The target is a cupredoxin domain-containing protein from Betaproteobacteria.

Target sequence: MLAGAATAGGLAGLSGVTAAIAADAVVDVEIKGNLFVPEAVTITPGTTVRWTNHERRTTHSVLFPAESLESERLLPGDSWQRKFDKPGRHPYTCGPHAEMKGLVVAEQVPFPPK

The site spans the loops around Arg57, Arg73 and Pro96 and their neighbouring strands, mixing charged side chains with nonpolar ones such as Leu75 and Pro76. The binder is an antibody Fv.

Starting design: VH: QVQLVQSGAEVKKPGSSVKVSCKASGGTFDKGYISWVRQAPGQGLEWMGWILQEFGDTNYAQKFQGRVIITADESSNTAYMELNSLKSEDTAVYYCAKLLRYKISPGNTDHTHRLEIWGQGTMVTVSS VL: DIVLTQTPLSLPVSLGDQASISCRSSQSLLYSSGNTDLHWYLQKPGQSPKLLIYKVSNRFSGVPDRFSGSGSGTDFTLKISRVEAEDLGVYFCSQLSHDLRWTFGAGTKLELK

In silico complex, binder last:
């Protein structure tokens, strides 16, 4: 049972002080056809990204080389998830398939400058 | 606890077929792979194939391709292995094995851990 | 398929001896980032195989610390620092290939002299 963040309900009627409530969201990335789909996701800090291997006969992994972090080997149907708590760019690949590229960008939604 | 319980020993003639069952019982048993592995007396372990229970996809070792049929009945949590055109060298103990999945920690990353469980084995003797 | 070659096939020992068992693969088992899905099992007479060591060097729950695994790439070793009577049996290495094909070494029988 996932506690998915509801999209922050678009209750724009509140005054400008209400935008700060972040919900814990889950963003899905599918692994199929030797691709990460979508290849890039942009999230807010606190968002969990979940990778699911939709292949039937091939294993994959989610490898972040700059961070020395790799998921467990994902057999068909397996999933792995990671919460991204801080702003940053996180390029990744599949371990055995270095040509498979992915990117997670975690960034705050800025207030307008003034 | 999840257990795999296999059907009883069988004695078969050359040229016949055998169908061994493997039933999962106890606990929650979800989708995943059931593998079949055999062991001739005094010999090593030999992987025969697997079935992905949810979809019925199979993968067979080359040695058994064309002679083995692995099936599953999800409603009864039972998988089957049928080996056709039996020969004396098919005399062996036949095992089913299952990879169970569970997650340990809700930290910033989840790591799936796997626990293998094996059935008790089914002796199949092929003799004339 | 990936072939795992174990040596020796028979290893006679006295209780208290150190034992060493080799497993060599026909292809590198090095997954990216250094992961290697090479596992060791112990099968005692009349029993199904039991997982002993996973991913080269990690002892499964309840496995005594006299068991250790090492190696990388194509060459792997299981060591028992002081053999006890309960350690007798057949040891197998195994691997699961990238296309989900499971293979085993032929086994090493650890037995009393």
């Amino acid at each position: 049972m996932l506690a998915g963040a509801a999209t922050a309900g678009g209750l724009a009627g509140l005054s400008g002080v209400t935008a700060a409530i972040a919900a814990d969201a889950v963003v899905d990335v599918e692994i199929k056809g030797n691709l990460f789909v979508p290849e890039a996701v942009t999230i807010t800090p606190g968002t969990t990204v979940r990778w699911t291997n939709h292949e039937r006969r091939t294993t994959h992994s989610v490898l972040f080389p700059a961070e020395s972090l790799e998921s467990e080997r994902l057999l068909p149907g397996d999933s792995w998830q990671r919460k991204f708590d801080k702003p940053g760019r996180h390029p990744y690949t599949c371990g055995p398939h270095a040509e498979m590229k992915g990117l997670v960008v975690a960034e705050q939604v800025p207030f307008p400058p003034k | 606890q999840v257990q795999l319980v296999q059907s009883g020993a069988e004695v078969k003639k050359p040229g016949s077929s055998v169908k061994v069952s493997c039933k999962a019982s106890g606990g929650t048993f979800d989708k995943g792979y059931i593998s079949w592995v055999r062991q001739a007396p005094g010999q090593g372990l030999e992987w025969m194939g697997w079935i992905l229970q949810e979809f019925g996809d199979t993968n067979y070792a080359q040695k058994f391709q064309g002679r083995v049929i692995i099936t599953a009945d999800e409603s009864s949590n039972t998988a089957y292995m049928e080996l056709n055109s039996l020969k004396s060298e098919d005399t062996a103990v036949y095992y089913c094995a299952k990879l169970l999945r569970y997650k340990i920690s809700p930290g910033n990353t989840d790591h799936t851990h796997r626990l293998e469980i094996w059935g008790q084995g089914t002796m199949v003797t092929v003799s004339s | 398929d990936i072939v795992l070659t174990q040596t020796p096939l028979s290893l006679p020992v006295s209780l208290g001896d150190q034992a060493s068992i080799s497993c060599r693969s026909s292809q590198s088992l090095l997954y990216s980032s250094g992961n290697t899905d090479l596992h060791w099992y112990l099968q005692k007479p009349g029993q199904s195989p039991k997982l002993l060591i996973y991913k080269v060097s990690n002892r499964f729950s309840g496995v005594p610390d006299r068991f250790s695994g090492s190696g990388s790439g194509t060459d792997f070793t299981l060591k028992i620092s002081r053999v006890e009577a309960e350690d007798l049996g057949v040891y197998f290495c195994s691997q699961l290939s990238h296309d989900l094909r499971w293979t085993f070494g032929a086994g090493t029988k650890l037995e009393l002299k």

Binder residues are marked HC (heavy chain) or LC (light chain) and numbered sequentially along each chain; unmarked residues are the target's. Every structure and binding outcome here comes from computation, not experiment. Each trial mutates the template, meaning the best design so far.

Trial 1 puts tryptophan in place of HC His111, which only grazes Glu72 and Trp80. Against the target, this form is predicted to perform on a par with the template. The indole rests against Glu72, but HC Thr109 loses Arg82, so the changes may cancel.

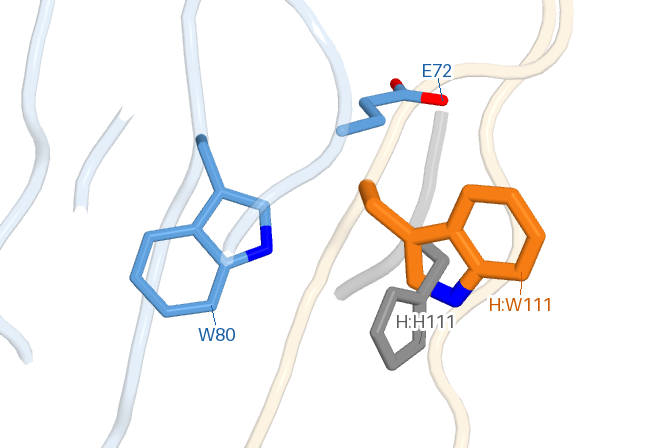
Tryptophan in place of HC His111 near Glu72 and Trp80, with the old side chain gray, the new one orange and target residues blue. Here and below, any dashes link polar atoms that lie close in one sampled model; only those that persist from model to model count as bonds in the text.

Trial 2 puts serine in place of HC Asn108, which hydrogen-bonds to Asp85 and the Lys83 backbone, and leucine in place of LC Ser97, whose backbone bonds to Arg73. Predicted affinity comes out even with the template. The pose shifts, leaving the serine without a steady partner and the leucine just brushing Arg73. New contacts elsewhere, including HC Arg101 against Leu75, may compensate.

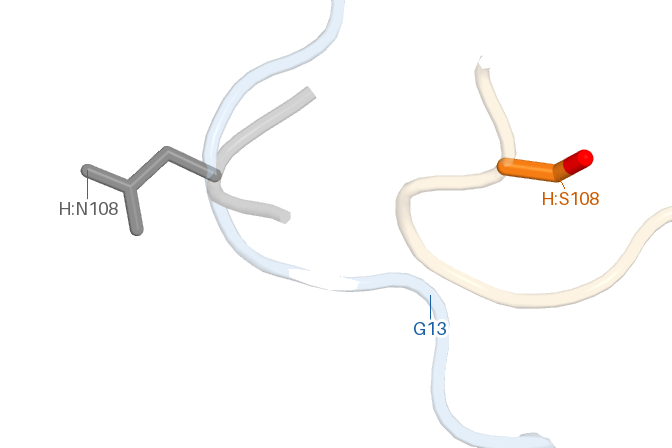
Serine in place of HC Asn108 near Gly13, with the old binder laid onto the new pose.

Trial 3 tries glutamine in place of that same HC Asn108, with arginine in place of LC Ser32, which bonds to Glu70 and lies against Gly95. The template's modelled affinity is retained. Both new side chains only skim the target, suggesting that the bonds they replace contribute little.

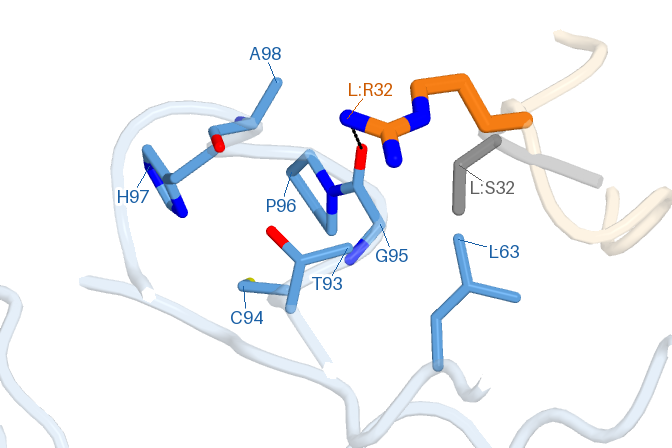
Arginine in place of LC Ser32, with Leu63 and the stretch from Thr93 to Ala98.

Trial 4 puts lysine in place of HC Arg114, which forms a salt bridge with Asp78 and bonds to the Arg73 backbone. Against the template, lysine is predicted to win on binding. It keeps both interactions and adds packing on Leu75, while HC His111 gains bonds to Glu72 and Trp80. The slimmer cation plausibly fits better while still supplying the charge. This design becomes the template.

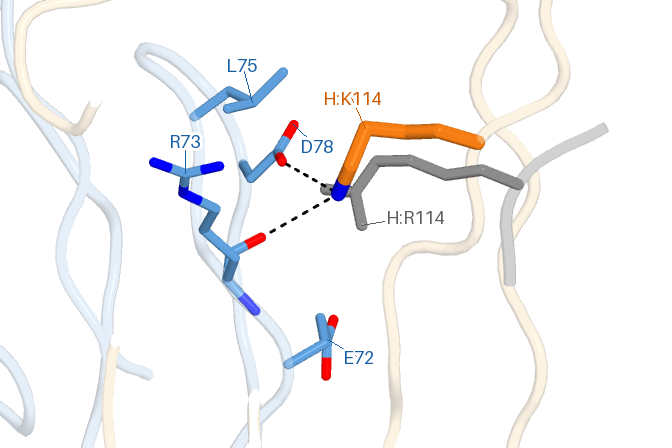
Lysine in place of HC Arg114, with Glu72, Arg73, Leu75 and Asp78.

Trial 5 puts tyrosine in place of HC Leu52, which sits against Pro76, and phenylalanine in place of LC Tyr31, which bonds to Thr59 and His60 and packs against Thr59, Arg73 and Pro96. This form is predicted to perform worse than the template. HC Tyr52 adds a bond to the Pro76 backbone, but LC Phe31, lacking a hydroxyl, makes no hydrogen bonds. The pose shifts and HC Asn108 leaves Lys83. Either mutation could be responsible.

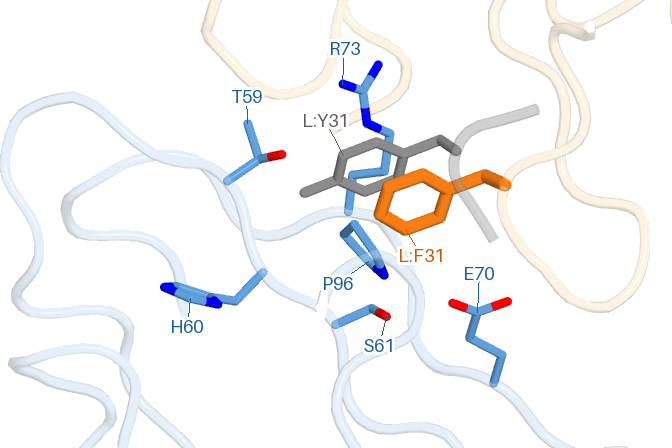
Phenylalanine in place of LC Tyr31, with Thr59, His60, Ser61, Glu70, Arg73 and Pro96.

Trial 6 puts glutamine in place of LC Leu100, which nestles against Arg57, Thr59 and Pro76. Predicted affinity comes out far behind the template. The complex cannot be placed reliably, so the new contacts are unknown. A polar amide probably substitutes poorly for leucine's nonpolar packing.

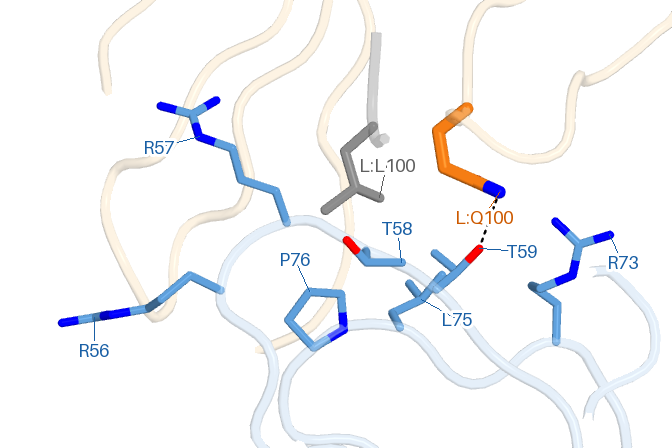
Glutamine in place of LC Leu100, with Arg56 to Thr59, Arg73, Leu75 and Pro76.

Trial 7 puts arginine in place of HC His111, now bonded to Glu72 and Trp80, and lysine in place of LC Asn35, which bonds to Glu70. Modelled affinity holds at about the template's level. In a shifted pose, the arginine merely grazes Thr7 and Ala8, and the lysine lies against Glu70. The contacts do not explain why losing the histidine's bonds costs so little.

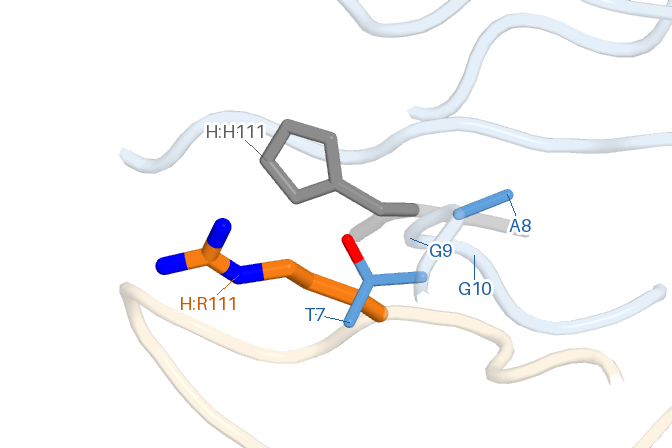
Arginine in place of HC His111 near Thr7 to Gly10, with the old binder laid onto the new pose.

Trial 8 tests arginine alone in place of LC Asn35, the hydrogen-bond partner of Glu70. The prediction is a likely tie with the template. Arginine forms a salt bridge with Glu70, but heavy-chain bonds to Arg57, Ser79 and Glu72 disappear. Taken with the lysine result, this suggests that positive charge here offers little over a neutral amide.

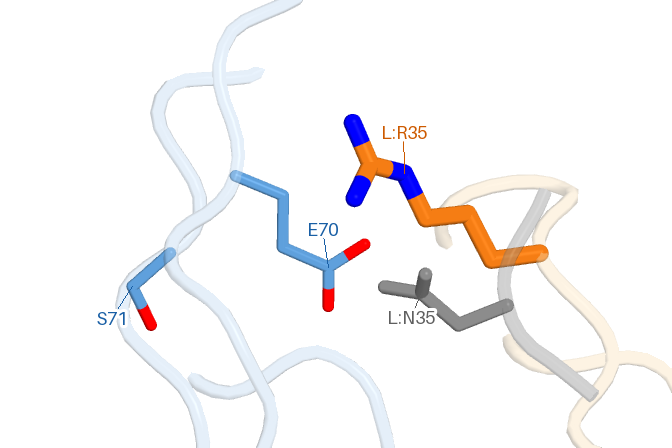
Arginine in place of LC Asn35, with Glu70 and Ser71.

Trial 9 puts methionine in place of HC Leu52, the neighbour of Pro76, and tyrosine in place of LC Asp37, which forms a salt bridge with Arg73. This form is predicted to perform better than the template. Methionine keeps the Pro76 contact. Tyrosine packs against Arg73 and bonds to its backbone and to Glu72, while LC Lys55 gains a salt bridge with Glu72. Removing a negative charge near that glutamate may help, although neither mutation is tested alone. Both are carried forward.

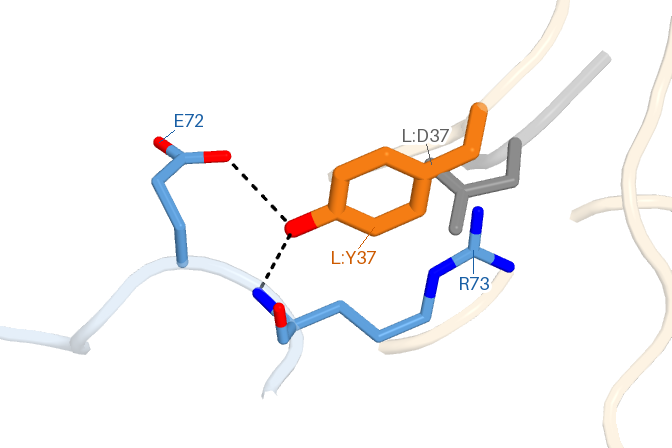
Tyrosine in place of LC Asp37, with Glu72 and Arg73.

Trial 10 puts threonine in place of HC Asn59, which has no lasting target contact, and serine in place of HC Asp110, which pairs backbone to backbone with Gln81. Computed affinity comes out ahead of the template. The threonine also has no steady partner, but the pose shifts: the serine bonds to Asp78, and HC Asn108 reaches Arg50 and Ser79. A neutral hydroxyl should approach Asp78 more easily than a carboxylate, though the credit belongs to the pair. Both join the template.

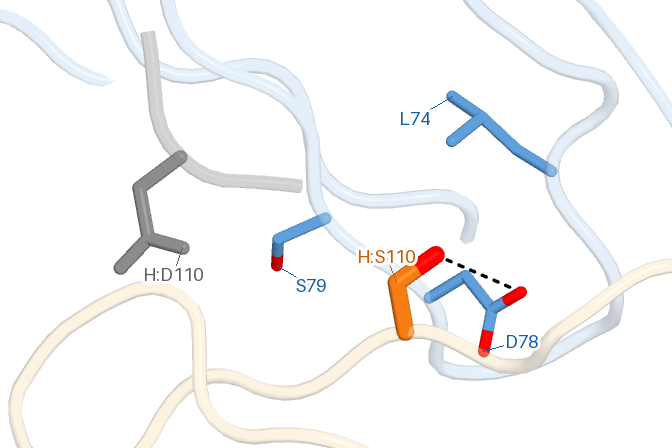
Serine in place of HC Asp110, with Leu74, Asp78 and Ser79 and the old binder laid onto the new pose.

Trial 11 puts phenylalanine in place of HC Asn108, which now lies against Arg50 and Ser79 and bonds to the latter. Predicted affinity improves over the template. The ring packs against both residues without the hydrogen bond. Its broad face probably covers this surface better and may favor the arginine's flat, charged group. The earlier serine and glutamine offered no such face and were tried before the loop reached this spot. Phenylalanine is kept.

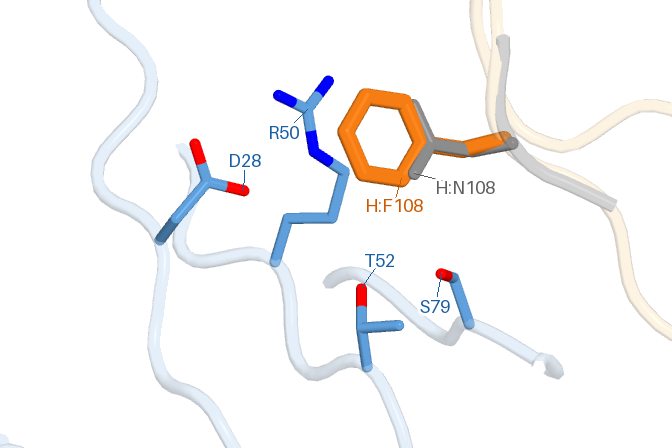
Phenylalanine in place of HC Asn108, with Asp28, Arg50, Thr52 and Ser79.

Trial 12 puts tyrosine in place of HC Ser105, which hydrogen-bonds to Arg50 and Gln81. Against the template, tyrosine is predicted to lose on binding. It leans on both residues but bonds to neither, so this position seems to need a short polar group more than extra surface.

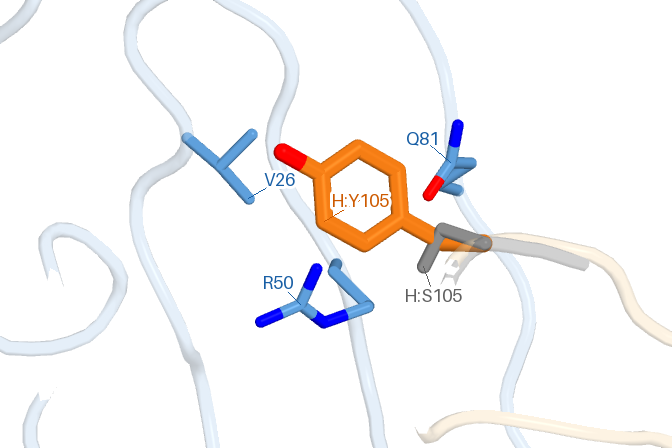
Tyrosine in place of HC Ser105, with Val26, Arg50 and Gln81.

Trial 13 puts glycine in place of LC Leu100, still seated against Arg57, Thr59 and Pro76. This form is predicted to perform far worse than the template. As with glutamine, no trustworthy arrangement of the complex emerges. Both results point to a need for nonpolar bulk here.

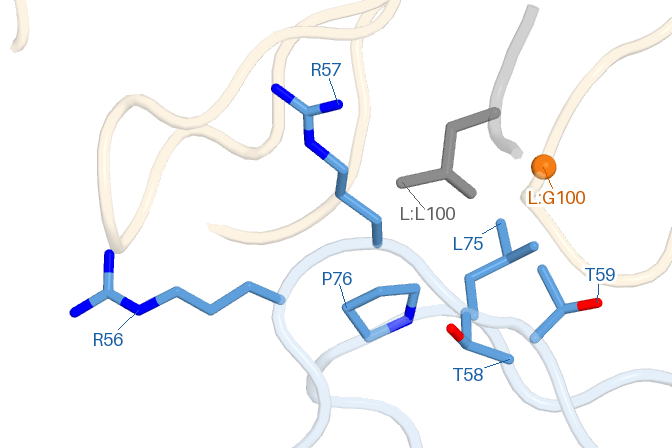
Glycine in place of LC Leu100, with Arg56 to Thr59, Leu75 and Pro76.

Trial 14 puts tryptophan in place of HC Tyr33, which touches Leu75 and bonds to the Pro76 backbone, and histidine in place of LC Tyr37, which engages Glu72 and Arg73. Predicted affinity falls far behind the template. The new rings still pack, tryptophan against Leu75 and Pro76 and histidine against Arg73, but the hydrogen bonds of both tyrosines vanish. That loss is a likely cause, though the two mutations cannot be separated.

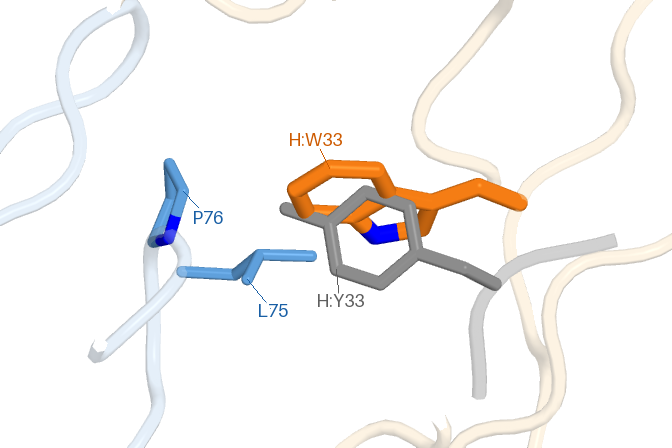
Tryptophan in place of HC Tyr33, with Leu75 and Pro76.

The best design is the one from trial 11, carrying HC Met52, Thr59, Phe108, Ser110 and Lys114, plus LC Tyr37. Its interface is modelled with confidence, and it is predicted to bind far better than the starting design.

Final design: VH: QVQLVQSGAEVKKPGSSVKVSCKASGGTFDKGYISWVRQAPGQGLEWMGWIMQEFGDTTYAQKFQGRVIITADESSNTAYMELNSLKSEDTAVYYCAKLLRYKISPGFTSHTHKLEIWGQGTMVTVSS VL: DIVLTQTPLSLPVSLGDQASISCRSSQSLLYSSGNTYLHWYLQKPGQSPKLLIYKVSNRFSGVPDRFSGSGSGTDFTLKISRVEAEDLGVYFCSQLSHDLRWTFGAGTKLELK

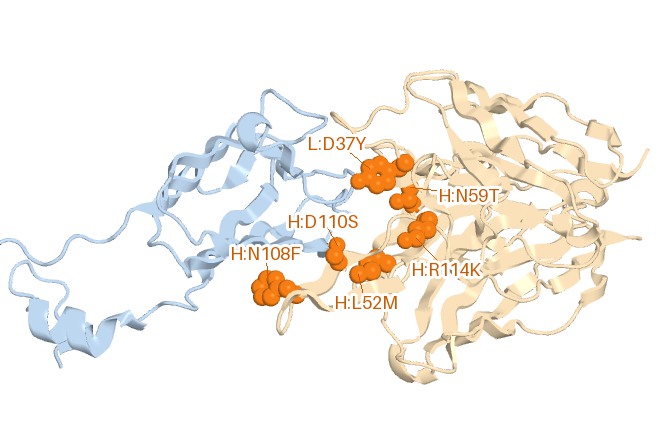
The final complex, with the target pale blue, the binder pale orange and side chains that differ from the start as orange spheres.

The predictions favor a binder with a nonpolar anchor, leucine at LC 100, against Arg57, Thr59 and Pro76. Along the strand surface they favor an aromatic ring at HC 108 over Arg50 and Ser79, and a small hydroxyl at HC 105 for Arg50 and Gln81. Paired mutations give less direct support to serine at HC 110 beside Asp78, and to tyrosines at HC 33 and LC 37 that both pack and hydrogen-bond along the stretch from Glu72 to Pro76. Lysine is preferred to arginine at HC 114, although it is no longer a main contact in the final pose.

The predictions argue against a polar or missing side chain at LC 100, a bulky ring at HC 105, and combinations that strip the interface tyrosines of their hydrogen bonds. Extra positive charge near Glu70 brings no clear gain. On this target, a ring or a charge appears to help only where its shape and bonding suit the local surface.